# A helical minibinder for a Campylobacter methyltransferase

The surface covered by the binder ran from a patch of aromatic and methionine side chains on a β-sheet, across a loop of cysteine, glycine and serine, to a helix bearing an arginine and several small residues. It belonged to the methylated-DNA--[protein]-cysteine S-methyltransferase of Campylobacter, or possibly to one domain of it.

Target sequence: MSKDKSKKWVISAPLFYNYAKMFYDIYSSPLEQITLFSRDKKSLCGLYFDFASKNLAQGEFLADCKIFRQSKNWLDIYFSGVCPDFMPELDLCGSEFALSVWGELLAIKYGSSTSYGKIAKTLATKLGKEKIAAQAIGRAVGANPVPIIVPCHRVLGSDFGLKGYAYGLERKIALLKLEKIIYK

Starting binder, 66 residues: MEERIKELDELVDEIEDKTISKMTPEQRFAFQFMIAEFSKFKKEGLINEEAVEEFRKFFDELLSIQ

This is the structural model for those sequences.
């Protein structure tokens, strides 16, 4: 544990402190522990690997609620090697550009992949831009707050290379193998 | 006030572009938490001078992560 990291988490202003609420639950996946977050118990806003419980600040409350039960059911089905036929309600927050990229991620079908360049071309057209750099796509993909369910692991290089993964290449490989997605 | 909100949106973009890949899971959580609060404040008409200053302080601190 780093004392410096803990200091950066402190929100000292009464304005935020009194209005901030976050609910969480823990899911034991075949790979590792996953922590799920929701602001309203109705929609999922976060999914984190190896989130240390000692780092939960004030305003985080363990909850047994509908969105967490639905999300755990989704994960049970997914980790069994089957594509779930429903989607938990999502509450994704980020820049307008990040939201656009995450929308494209949600369109990638189970067992399929796409490339950073293809997403860049699609979004350039949709946003009325001449060009979007694939690197900008990659950074937004890495900012995805709900991995697995928002399938950032399905984005590869144009040569099917892994390129990277904000949550570690071992996790990306595990998810790709589970879905039988081809990669190099 | 509109200018300052726009500057905060640009800070969020910059953090996502330059800093997110360097964050720990806990820092990513804090960032997502504050983006959600910022969005809520905008939707509910709660943005004022004090709120802008608090959001800016937080986002500036995150942007400085090495």
């Amino acid at each position: 544990m780093s004392k410096d990291k803990s200091k950066k988490w402190v929100i000292s202003a009464p304005l935020f402190y009194n209005y901030a609420k976050m609910f969480y639950d823990i899911y034991s996946s075949p790979l590792e522990q996953i922590t799920l977050f929701s602001r309203d118990k109705k929609s999922l806003c976060g999914l984190y690997f190896d989130f240390a419980s000692k780092n939960l600040a004030q305003g985080e409350f363990l909850a047994d609620c509908k969105i967490f039960r639905q999300s755990k059911n989704w994960l049970d089905i997914y980790f069994s090697g089957v594509c779930p036929d429903f989607m938990p309600e999502l509450d994704l927050c980020g820049s307008e550009f990040a939201l656009s990229v995450w929308g494209e991620l949600l369109a990638i079908k189970y067992g399929s992949s796409t490339s950073y360049g293809k997403i860049a071309k699609t979004l350039a057209t949709k946003l009325g831009k001449e060009k979007i750099a694939a690197q900008a796509i990659g950074r937004a993909v890495g900012a995805n707050p709900v991995p697995i369910i928002v399938p950032c692991h399905r984005v590869l290089g144009s040569d099917f290379g892994l390129k990277g993964y904000a949550y570690g290449l071992e996790r990306k490989i595990a998810l790709l193998k589970l879905e039988k997605i081809i990669y190099k | 006030m509109e200018e300052r909100i726009k500057e905060l949106d640009e800070l969020v973009d910059e953090i996502e572009d330059k800093t997110i890949s360097k964050m720990t899971p806990e820092q990513r959580f804090a960032f997502q938490f504050m983006i959600a609060e910022f969005s809520k404040f905008k939707k509910e008409g709660l943005i004022n001078e004090e709120a802008v200053e608090e959001f800016r302080k937080f986002f500036d601190e995150l942007l400085s992560i090495q």

Nothing here was measured: the structures and effects on binding were a prediction model's estimates, plausible but untested. Each variant was made from the template, the best design up to that point. Residues belong to the binder unless marked as the target's.

## Helix 2 and its surroundings

The first variant combined E26->K and R28->D. E26 had rested against target F51 and hydrogen-bonded to target N55, while R28 had bonded to the backbone of target G142. Predicted affinity was lower, and the binder could not be placed reliably. Aspartate cannot donate a hydrogen bond as arginine does, but either charge reversal could have been responsible.

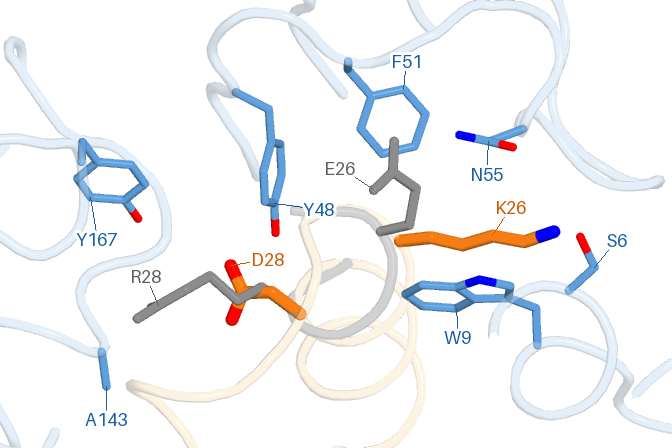
E26->K and R28->D overlaid on the template's pose near target F51, N55 and A143, with old side chains gray, new ones orange and target residues blue. Each close-up shows one of several predicted models, with close polar atoms joined by dashes; only those that persist from model to model count as bonds in the text.

Next came D17->E, M34->E, F41->A and E54->D. D17 had formed a salt bridge with target R139, M34 had packed against target F16, and F41 and E54 had grazed target L15 and A13, respectively. The variant underperformed in silico, with no dependable pose. A carboxylate facing the ring of target F16 was one plausible cost.

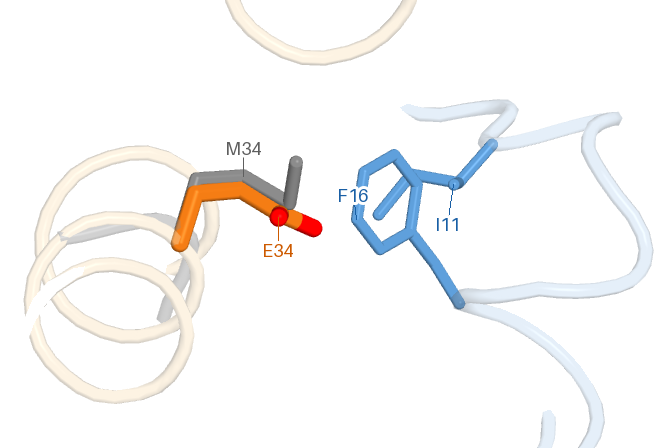
M34->E overlaid on the template's pose, beside target I11 and F16.

R28->M and I35->W replaced the arginine bonded to target G142 and an isoleucine lying on target C93 and G94. Predicted affinity was essentially unchanged, and the template was kept. In a shifted pose, M28 met target Y48, and W35 spread over target G94, A98, W102 and A143. Q32 gained hydrogen bonds to target Y48 and A143, while E16 lost one to target S95, so gains and losses may have cancelled.

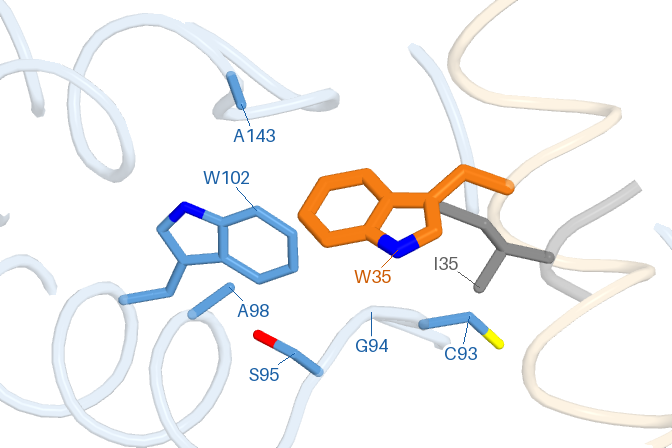
I35->W among target C93, G94, A98, W102 and A143.

Another variant carried I20->L, T24->Q, P25->A and F55->W. I20 had contacted target A143, and P25 had brushed target Y48, F49 and F51; the others had no lasting partner. The set was computed to be unfavorable. Its placement was uncertain, leaving no contacts to explain why.

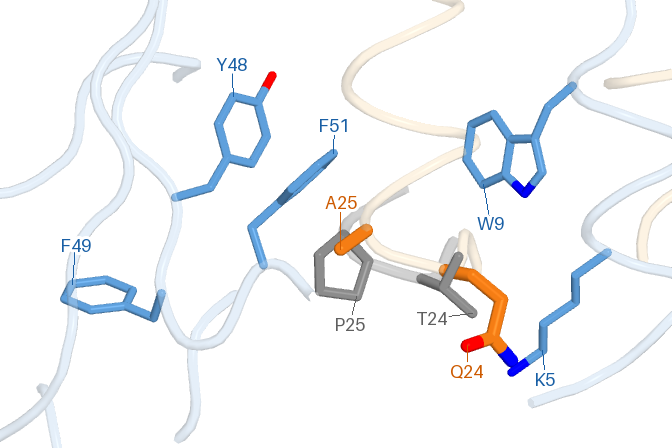
P25->A and T24->Q overlaid on the template's pose, near target W9, Y48, F49 and F51.

A36->D and F58->Y altered an alanine nestled against target R39 and C93 and a helix 3 residue without steady target contact. Predicted affinity fell, and no clear pose emerged. Despite the nearby arginine, position 36 may have been too cramped for a carboxylate, although Y58 could also have contributed.

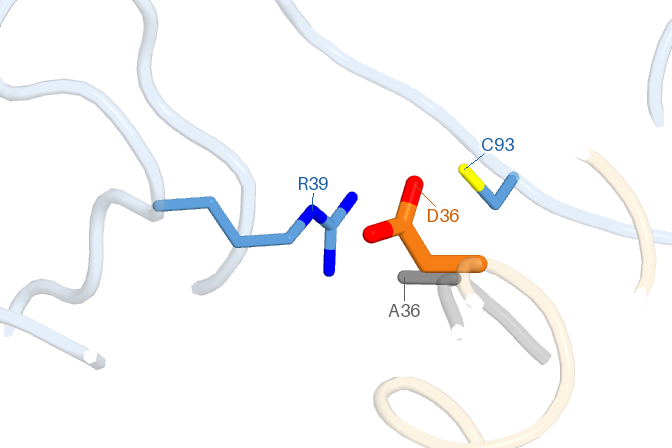
A36->D beside target R39 and C93.

E26->Y, Q27->M, M34->W and I35->A all lay in the interface. E26 had touched target F51 and N55, Q27 target W9, M34 target F16, and I35 target C93 and G94. This combination underperformed in silico and had no well-defined binding mode. Changing so many side-chain volumes may have spoiled the fit of helix 2.

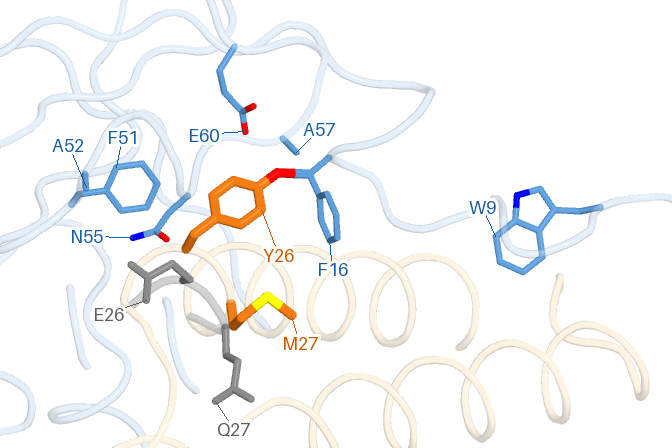
E26->Y and Q27->M near target W9, F51 and N55.

E26->L, R28->K, A30->R and A36->I followed. E26 and R28 had hydrogen-bonded to target N55 and G142, A30 had skimmed target W9, and A36 had sat against target R39 and C93. Predicted affinity was lower, and the pose was unresolved. Lost hydrogen bonds or crowding at the former alanines were possible causes.

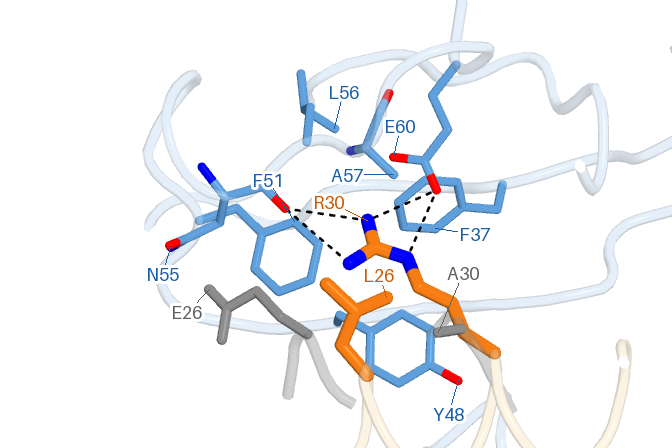
E26->L and A30->R near target F37, Y48, F51, N55 and E60.

P25->V, F33->V, I35->V and S39->L were then made together. P25 had only brushed the target's aromatic patch, F33 had covered target A20 and M22, I35 had lain on target C93 and G94, and S39 had no steady partner. The variant greatly outperformed the starting design in silico and became the template.

V25 now packed against target Y48 and F51, and L39 reached target C93. V33 retained target M22, and V35 retained target C93 and G94. Elsewhere, D13 met target S95 and Q32 bonded to the backbone of target C93. Smaller central side chains flanked by new nonpolar contacts probably seated the helix better, though no substitution could be credited alone.

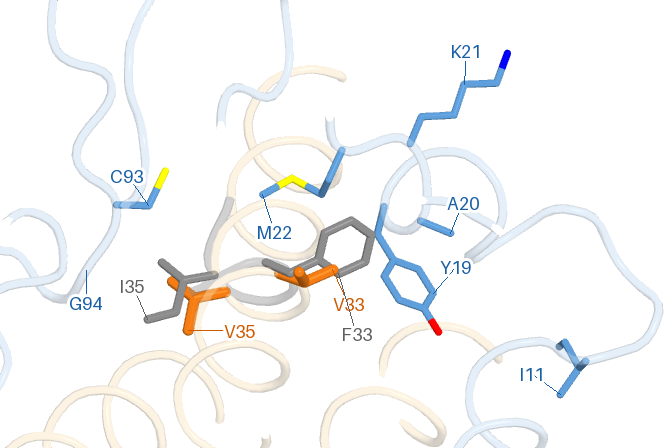
F33->V and I35->V near target A20, M22, C93 and G94.

## The rim of the interface

E37->D and F58->H changed a glutamate with no persistent target contact and a phenylalanine that, in this template, leaned on target W9. The pair was computed to be strongly unfavorable. The binder shifted: D37 and F41 met target Y19, H58 met target L15, Q27 regained target W9, and D13 left target S95. These contacts did not readily explain the result, and they showed that new contacts need not mean a better design.

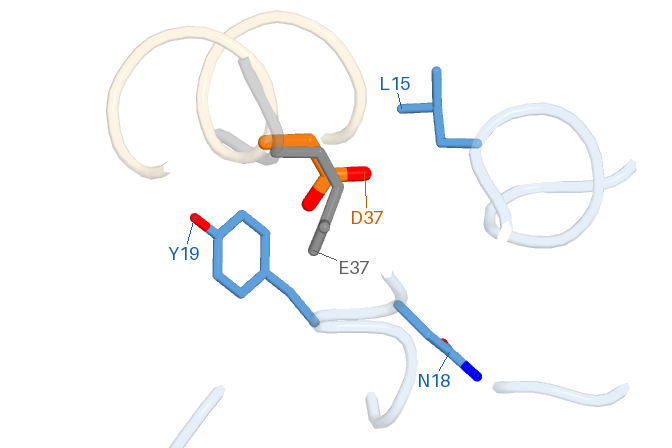
E37->D near target L15, N18 and Y19.

V25->S, L39->K, N48->D and Q66->N came next. V25 had packed against target Y48 and F51, and L39 against target C93; the loop residues N48 and Q66 had no regular partners. Predicted affinity was much lower, with no trustworthy pose. Polar side chains at 25 and 39 likely gave up nonpolar packing along helix 2.

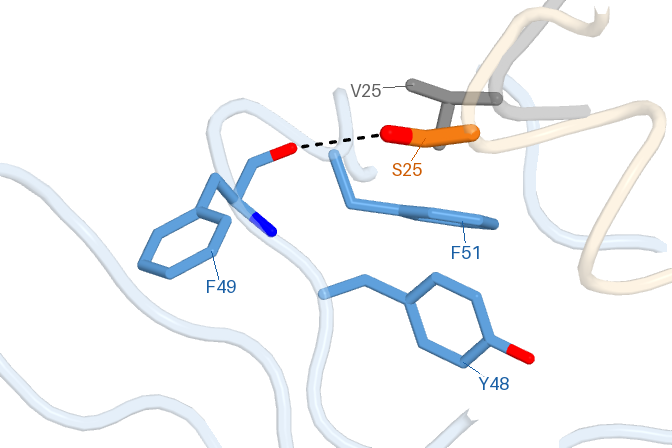
V25->S beside target Y48, F49 and F51.

## Around target S95 and A143

D13->A and Q32->H replaced an aspartate touching target S95 and a glutamine that lay against target P145 and bonded to the backbone of target C93. Predicted affinity was much higher, and both substitutions were carried forward. H32 kept target P145 but bonded instead to the backbone of target A143. A13 scarcely reached target S95, and R28 gained packing against target Y167. The rigid imidazole may have positioned its hydrogen bond better, or removing a carboxylate near E16 and D17 may have eased repulsion.

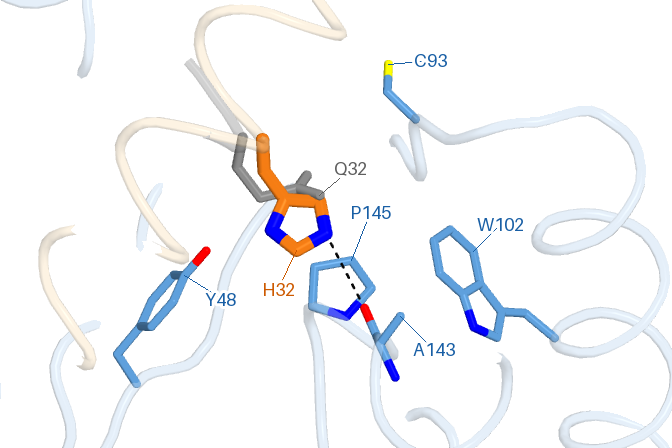
Q32->H among target Y48, C93, W102, A143 and P145.

I20->F and A36->G enlarged a residue resting on target A143 and trimmed one resting on target R39 and C93. The pair was computed to be favorable and entered the template. F20 covered target G142 and A143, while G36 made only glancing contact. H32 added hydrogen bonds to target Y48 and, through its own backbone, to target R39. R28 traded its bonds to target G142 and Y167 for the backbone of target A166, and E26 left target F51. A flat ring suits a surface of small residues, and glycine may have let helix 2 settle closer, but the effects were not separated.

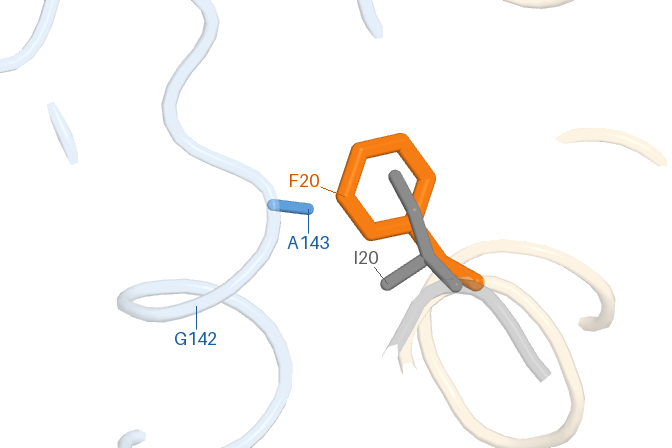
I20->F beside target G142 and A143.

## The centre of the interface

R28->Y, F29->L, E37->S and F58->Y were introduced together. R28 had bonded to target A166, and F29 had nested among target M22, F37, Y48, F51 and E60. E37 had touched target A20, and F58 had grazed target V10 and I11. The variant underperformed badly in silico and could not be positioned with confidence. Leucine may have underfilled the aromatic pocket, although the other changes could have shared the blame.

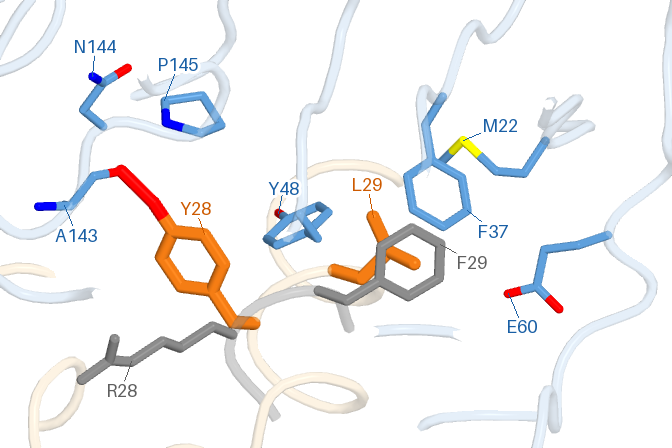
F29->L and R28->Y among target M22, F37, Y48, E60 and A143.

H32->D was paired with F55->D. H32 had hydrogen-bonded to target R39, Y48 and A143 and packed against target P145, whereas F55 had no stable target contact. Predicted affinity dropped sharply, and no reliable pose remained. A short, charged aspartate probably could not sustain the histidine's network, and a charge at 55 may have disturbed the binder's own fold.

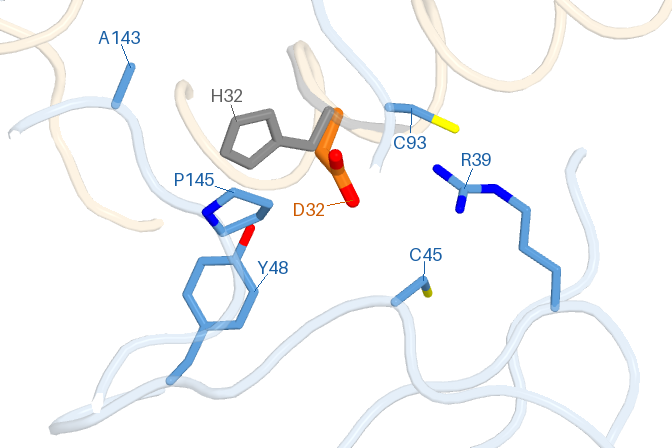
H32->D overlaid on the template's pose, among target R39, Y48, A143 and P145.

## Contacts with the target backbone

E16->L and E54->P changed a glutamate that bonded to both the side chain and backbone of target S95 and touched target A143, along with one that had no steady partner. The result was computed to be highly unfavorable. L16 turned to target R139 and P54 met target P14 and F16. Despite some new packing elsewhere, V12 lost target S95, F20 lost target G142, and H32 lost its bond to target R39. Leucine's side chain cannot accept hydrogen bonds, which likely mattered, and proline may have distorted helix 3.

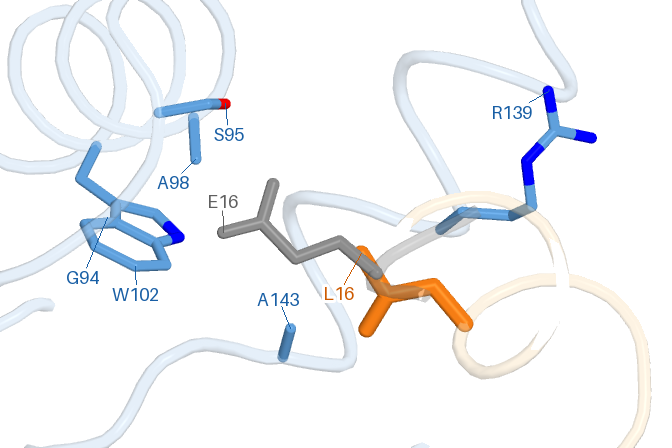
E16->L near target S95, R139 and A143.

E16->N and R28->Q put shorter, neutral amides in place of the residues bonded to target S95 and A166. Predicted affinity was far lower. The pose moved, leaving N16 against target A143 and Q28 only faintly touching target Y48, A166 and Y167. F20 slid from target G142 and A143 onto target A166 and Y167. Polarity alone was apparently insufficient without the original reach or charge.

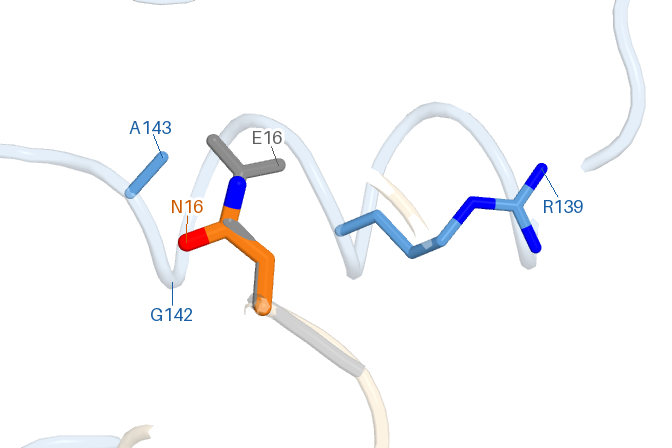
E16->N near target R139, G142 and A143, with the old binder overlaid on the new pose.

R28->L and F41->I replaced the arginine bonded to target A166 and a phenylalanine lacking consistent target contact. This variant underperformed by a wide margin in silico. L28 packed against target A143, I41 against target F16, and H32 gained contacts with target C93 and W102. In helix 1, however, E16, D17 and F20 lost packing against target A143, R139 and G142, respectively. R28 may have helped hold this template's pose, although methionine had been tolerated there alongside W35 in the starting design.

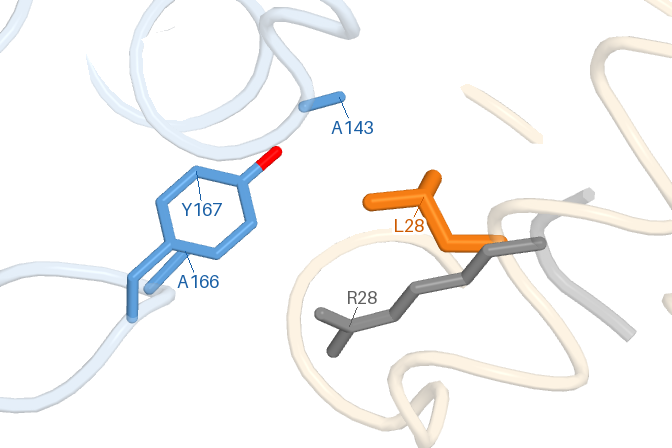
R28->L near target A143, A166 and Y167.

## The interface as a whole

The best design carried D13->A, I20->F, P25->V, Q32->H, F33->V, I35->V, A36->G and S39->L. It far outperformed the starting binder in silico, and its interface was predicted with confidence.

Final sequence: MEERIKELDELVAEIEDKTFSKMTVEQRFAFHVMVGEFLKFKKEGLINEEAVEEFRKFFDELLSIQ

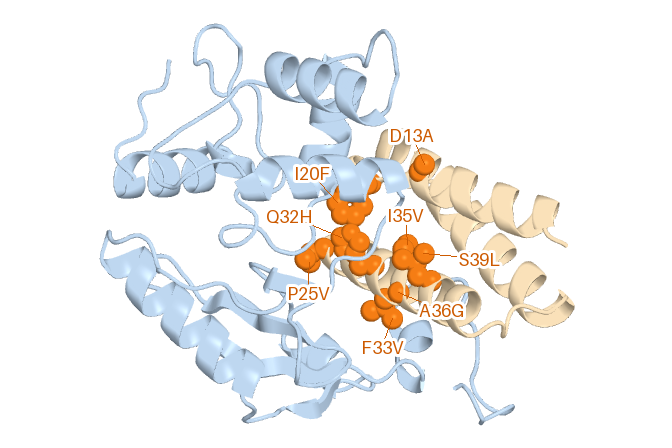
The whole final complex, with the target pale blue, the binder pale orange and side chains that differ from the start as orange spheres.

The predictions favored a helix 2 centred on an aromatic F29, in the pocket lined by target M22, F37, Y48 and F51, and on H32, hydrogen-bonded to target R39, Y48 and A143. Around these they favored compact nonpolar side chains at 25, 33 and 35, longer ones at 34 and 39, and very little bulk at 36. On helix 1, they favored a flat ring at 20 over target G142 and A143. The preferred polar pairings were E16 with target S95, D17 with target R139, E26 with target N55, and R28 with the backbone of target A166.

Because substitutions always came in groups, each positional preference remained an inference. With that caution, the predictions argued against acidic residues at 32, 34 or 36, polar residues at 25 and 39, a smaller side chain at 29, and giving up the hydrogen bonds of E16 and R28. They also favored leaving helix 3 alone, since every variant that altered it underperformed in silico.